Scientist: The target is a HIRAN domain protein from Coriobacteriales: MAERSKNYCYFYIAGFKYWDGLFVQSKLKVGQKLRLVPELDNPFDPHAIAIYRKKTKLGFVPRKLNEGLAQLLYFGHGEIFETYVAEVNLDGDPWERVAVSIRVKDAR

The starting design is a 72-residue minibinder: MSEEEKVRERVFDILKDELGMSEEEVEELRYLMSQVVNNVARMLAKLPPEKRYAELKELAEWLRKEWEEMNQ

Computed backbone of the complex, before any changes:
Amino acid sequence: MAERSKNYCYFYIAGFKYWDGLFVQSKLKVGQKLRLVPELDNPFDPHAIAIYRKKTKLGFVPRKLNEGLAQLLYFGHGEIFETYVAEVNLDGDPWERVAVSIRVKDAR
Amino acid sequence: MSEEEKVRERVFDILKDELGMSEEEVEELRYLMSQVVNNVARMLAKLPPEKRYAELKELAEWLRKEWEEMNQ
């Protein structure tokens, strides 16, 4: 693939241990596409962004990163982003088990 | 009492008795707890009983952190 994308942010999925991905974590692989799903009605965080692999909820974008990204998604700019599994560390620290890369397409 | 209610009660007791949260603060976590409690109960069922308290305390610590970030 000759197209270059740029890293927008890189983080460990918040709360992975407590969401549905835990029970199918052996099926997660680096490079799998992920979906970012704003949770507009989340009573604890109006900027909450859930992360899915297919129909499986993996957790959330960390709060410190989510406000600007949530605004871009709300205004329909989500198509510039590509979101992928970047690390899978199933035997490691539960807070650093799955990393995500959100990248911006070179679409100048 | 359902398994989910038992998990919630144990975690809320840890939040109050060990982590120093007030009853009012713990009630603010009821929604988030309700979203994760089934998965936690499933995880605990796969653990030997002697490892379950540590997992419940880790969950309580995670919930307290979420509460702190919410109230920043």

Where do they meet?

Colleague: Binder helices 2 and 3 cover a patch rich in aromatics, including target Y18, W19, F23, F44 and W95, alongside the positively charged K17 and R63. Every structure and binding effect here is computed, not measured. Each trial mutates the baseline, the top-ranked design up to that point.

Scientist: What does L29A+E55V do? Binder L29 has no lasting target contact, while E55 forms a salt bridge with target K17.

Colleague: Predicted affinity falls sharply, and the model cannot place the binder reliably. Valine cannot pair with lysine's charge, though shrinking L29 could also disturb helix 2.

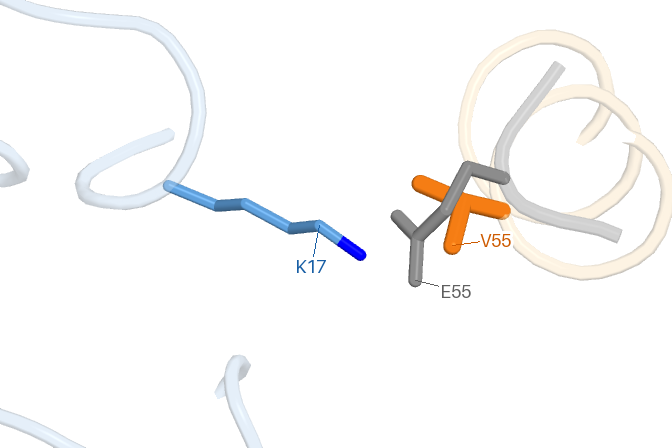
E55V near target K17, overlaid on the earlier pose, with the old side chain gray, the new one orange and the target blue. These views use one predicted model apiece and draw its polar contacts as dashes; the description keeps to bonds found in a majority of the models.

Scientist: And L29A+E66N, where E66 has a salt bridge to target R63?

Colleague: It ranks far lower, again without a dependable binding arrangement. Asparagine removes a charge pair, but L29A is common to both trials and could account for both.

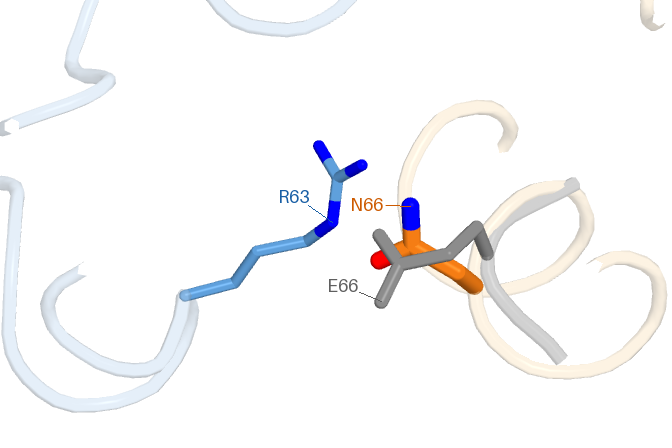
E66N near target R63, overlaid on the earlier pose.

Scientist: How about E28W+E69Q? Binder E28 only grazes target F44, as E69 does target R63.

Colleague: Predicted affinity is about unchanged, so the baseline stays. W28 rests against F44, Q69 hydrogen-bonds to R63, and binder M70 reaches target D45. These contacts at the rim apparently add little.

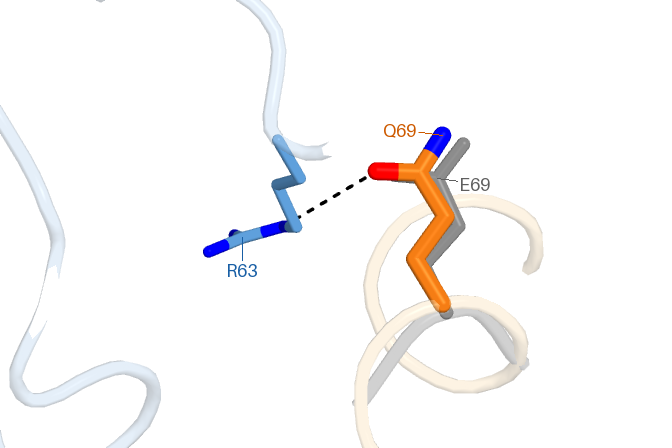
E69Q beside target R63.

Scientist: Take L29K+Y31W+K46L+E58D. L29 is off the interface, Y31 lies against target P43 and F44, K46 skims target F23, and E58 pairs with target K17 and touches W95.

Colleague: That is computed to be very unfavorable, and the docking becomes uncertain. The shorter aspartate may struggle to reach K17, but any of the four mutations could be responsible.

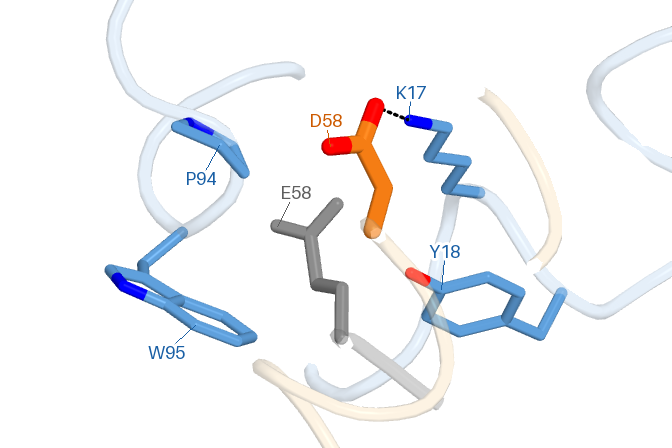
E58D with target K17, Y18, P94 and W95.

Scientist: What about Y31W+P48S? Y31 has those contacts with target P43 and F44, and P48 sits in a binder loop, clear of the target.

Colleague: Predicted affinity rises, and this becomes the baseline. W31 keeps both contacts and adds target N42, while binder L29 now meets F44. S48 makes no lasting contact. The larger ring plausibly covers this target loop better, though replacing proline could help indirectly.

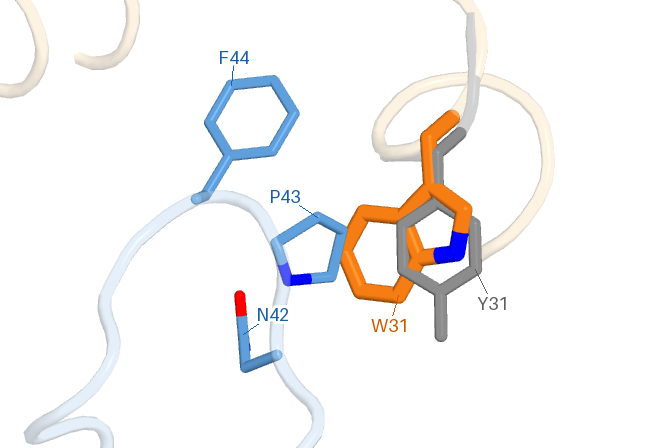
Y31W with target N42, P43 and F44.

Scientist: How does E58Y+M70F fare? E58 pairs with target K17, and M70 leans on target F44.

Colleague: It is much less likely to bind, by the model, which finds no convincing placement. Tyrosine gives up the salt bridge, and either rigid ring might crowd its neighbors.

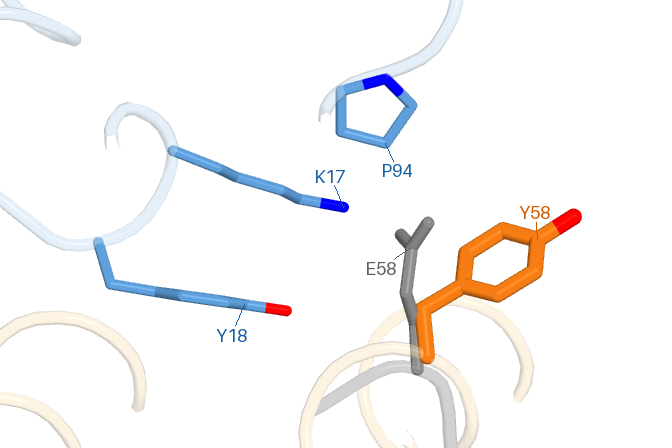
E58Y with target K17, Y18 and P94, overlaid on the earlier pose.

Scientist: Consider L29Y+E55R. L29 now touches target F44, and E55 is paired with target K17.

Colleague: The variant ranks far lower, with no trustworthy complex. Arginine would put a positive charge beside K17, which probably repels it. Still, every variant that replaces L29 has lost heavily, so the causes remain entangled.

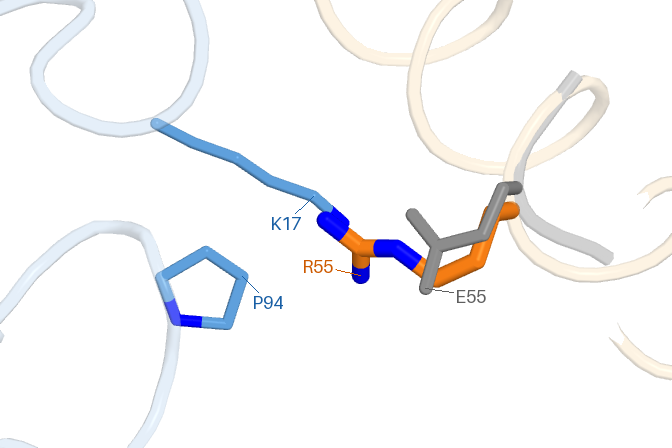
E55R with target K17 and P94, overlaid on the earlier pose.

Scientist: And E28Y+W31Y+Q35R+L59F? On the target, E28 brushes F44, W31 covers N42 through F44, Q35 lies against W19, and L59 contacts Y18, including through a backbone hydrogen bond.

Colleague: It is expected to be a far weaker binder, and its position is unresolved. Tyrosine at 31 is compatible with the starting complex, so I suspect the others more, perhaps added bulk against W19 or Y18.

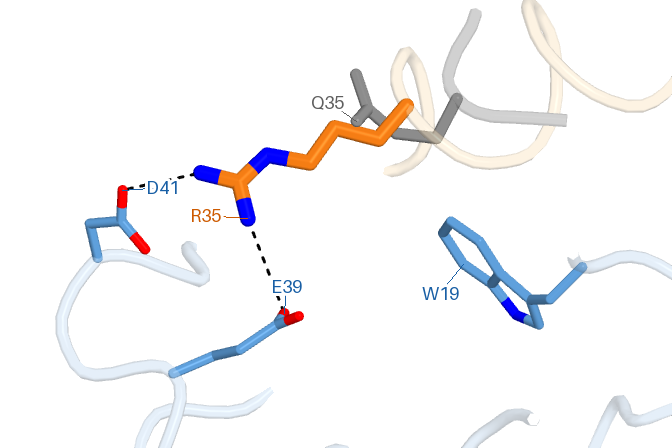
Q35R with target W19, E39 and D41.

Scientist: What happens with M43L+W62F? M43 touches target K17, and W62 nestles among target G15, Y18 and W95.

Colleague: Predicted affinity drops steeply, leaving no reliable pose. Phenylalanine may underfill the space tryptophan occupies, and leucine may fit differently from flexible methionine.

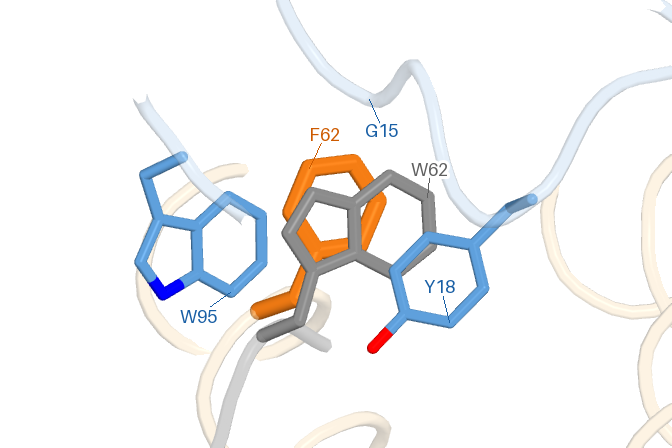
W62F with target G15, Y18 and W95.

Scientist: How about L44V+M70R? Binder L44 makes no regular target contact, and M70 rests on target F44.

Colleague: This ranks higher and is carried forward. R70 still lies against F44, now hydrogen-bonds to its backbone, and touches target R63 despite their like charges. Binder M43 also gains target Y18, while V44 stays off the interface. Arginine's long stem and hydrogen-bonding tip may suit this loop, although valine's share is unknown.

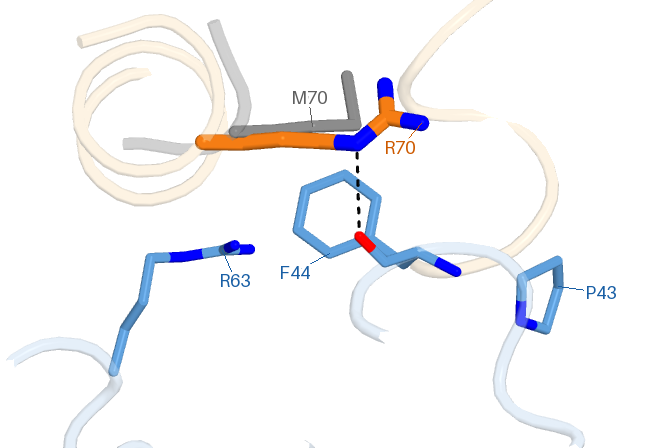
M70R with target P43, F44 and R63.

Scientist: Take R42K+E55Q+E69Q+R70V. R42 lies against target F23, E55 pairs with target K17, E69 grazes target R63, and R70 holds the contacts you just described.

Colleague: It is computed to be unfavorable. K42 keeps F23, Q69 makes a backbone hydrogen bond with R63, and binder L32 gains target W19. However, Q55 trades the salt bridge for a hydrogen bond, and V70 touches F44 and R63 without bonding to the backbone. Those two losses may outweigh the gains.

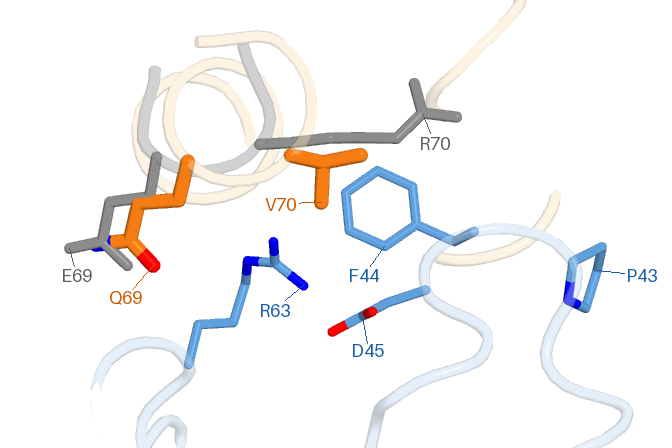
R70V and E69Q with target P43, F44, D45 and R63.

Scientist: What of V36I+R70E? V36 sits against target Y18 and W19, and R70 bonds to the target F44 backbone, near R63.

Colleague: Predicted affinity falls, even though binder E70 and E66 both form salt bridges with R63. E70 loses the backbone bond and approaches the negative target D45. I36 keeps its partners, but binder V40 loses Y18, so the extra bulk may also cost something.

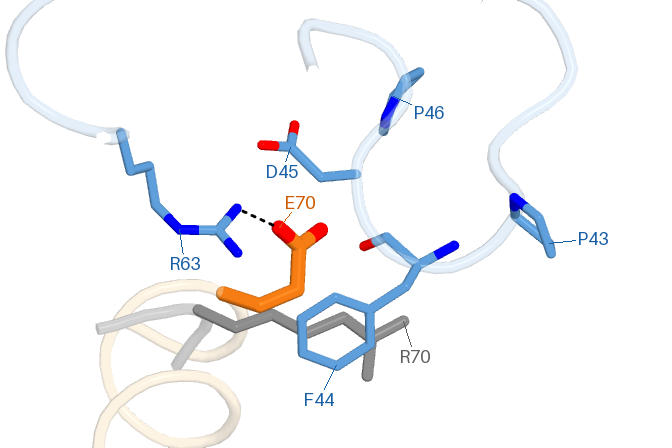
R70E with target P43, F44, D45, P46 and R63.

Scientist: And L32M+M43L? L32 touches target F44, while M43 touches target K17 and Y18.

Colleague: This is far less likely to bind, by the model, and no clear arrangement emerges. Both variants with M43L behave this way, which casts suspicion on leucine there without isolating it.

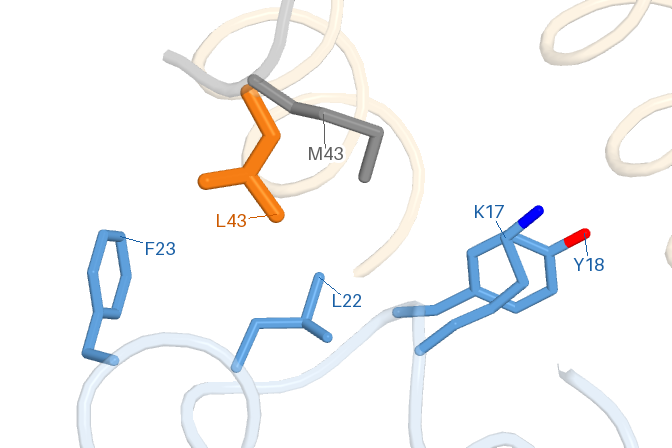
M43L with target K17, Y18, L22 and F23.

Scientist: What does R42M+R70H do? R42 contacts target F23, and R70 spans target F44 and R63.

Colleague: It ranks much lower. M42 still meets F23, and H70 keeps F44 and the backbone bond, though not R63. The contacts hardly explain so large a drop, but that bond is evidently not sufficient.

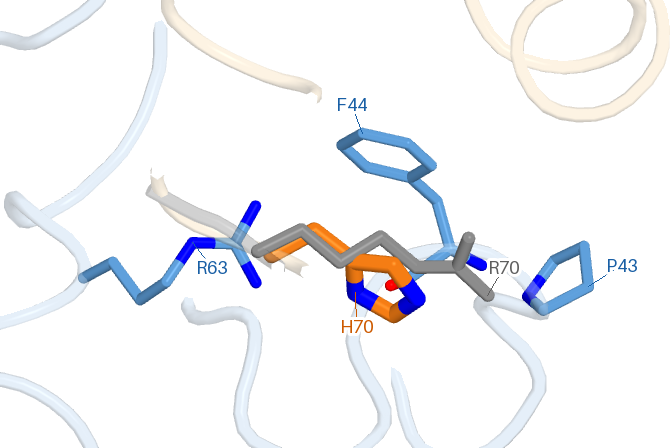
R70H with target P43, F44 and R63.

Scientist: How about E66T+E69D? In this baseline E66 rests against target F44, and E69 is at the fringe of target R63.

Colleague: It is expected to be a weaker binder. T66 loses touch with the target, while D69 makes a backbone hydrogen bond with R63 and binder E58 hydrogen-bonds to target W95. Threonine may be too short, and both new residues favor helices less than glutamate does.

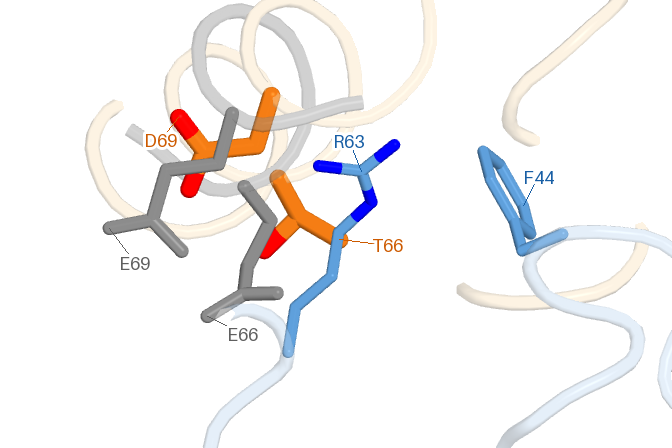
E66T and E69D with target F44 and R63.

Scientist: Consider R42E+E69M, with R42 against target F23 and E69 just reaching target R63.

Colleague: The pair is computed to be strongly unfavorable. Yet E42 retains F23 and M69 lies against R63, so contacts give no clear explanation. Arginine may engage the aromatic ring especially well, since the lysine, methionine and glutamate variants all rank lower, although each carries other mutations.

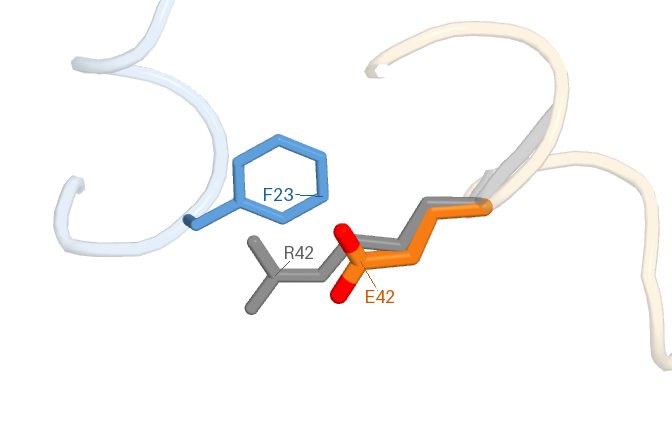
R42E beside target F23.

Scientist: What about D13S+M43I+K51E+R64K? M43 touches target K17 and Y18, and the other three have no persistent target contacts.

Colleague: Predicted affinity rises, making this the baseline. I43 switches to target L22 and F23, and binder R70 adds a hydrogen bond to the target P43 backbone. The other three remain off the interface. Isoleucine branches closer to the backbone than leucine, which may suit this hydrophobic patch, but the distant mutations could contribute too.

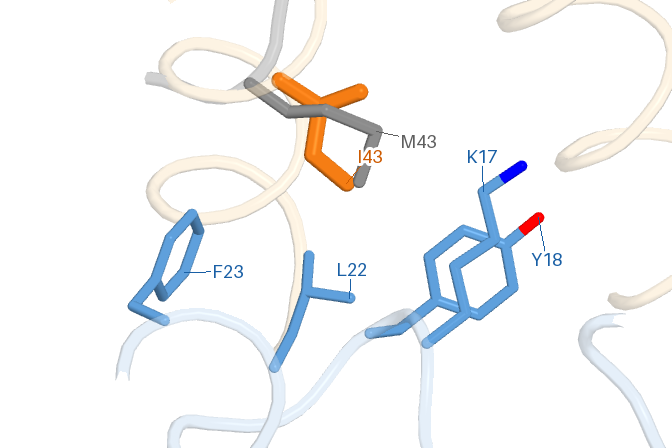
M43I with target K17, Y18, L22 and F23.

Scientist: And E69Q+R70A? E69 skims target R63, while R70 touches target F44 and R63 and bonds to the P43 and F44 backbone.

Colleague: That ranks lower. Q69 contacts R63 and binder E66 forms a salt bridge with it, but A70 keeps only a contact with F44. E69Q belongs to an earlier neutral pair, so losing arginine's reach and hydrogen bonds seems the likelier cause.

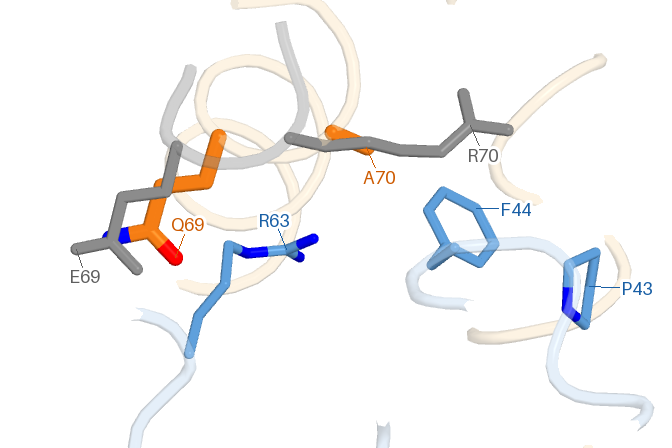
R70A and E69Q with target P43, F44 and R63.

Scientist: Which design ranks highest overall?

Colleague: The one carrying D13S+Y31W+M43I+L44V+P48S+K51E+R64K+M70R. It is expected to be a far stronger binder than the start, and its interface is predicted with confidence. Its sequence is: MSEEEKVRERVFSILKDELGMSEEEVEELRWLMSQVVNNVARIVAKLSPEERYAELKELAEWLKKEWEERNQ

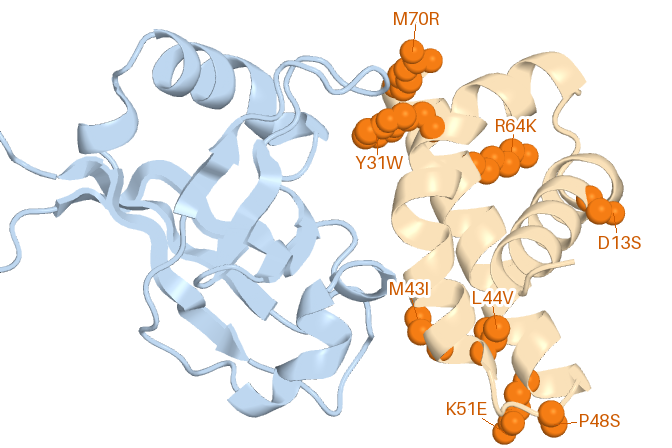
The final complex, with the target pale blue, the binder pale orange and side chains that differ from the start as orange spheres.

Scientist: So what does this target want from a binder?

Colleague: The predictions favor hydrophobic cover for its aromatics, with well-placed polar groups. Binder V36, V40, L59 and W62 surround target Y18, with W62 also reaching W95, and Q35 lies on target W19. Binder N39, never varied, hydrogen-bonds to target D20 and the Y18 backbone. Target K17 appears to want glutamates at 55 and 58, and target F23 suits arginine at 42 and isoleucine at 43. At the target's P43–F44 loop, the predictions favor tryptophan at 31, leucines at 29 and 32, a long side chain at 66, and arginine at 70 to bond with the backbone.

They disfavor variants that remove the acids facing K17, replace L29 or R42, put leucine at 43, shrink W62 or give up R70, and extra contacts with target R63 bring no clear benefit. Because mutations always come in groups, each of these single-position preferences is an inference.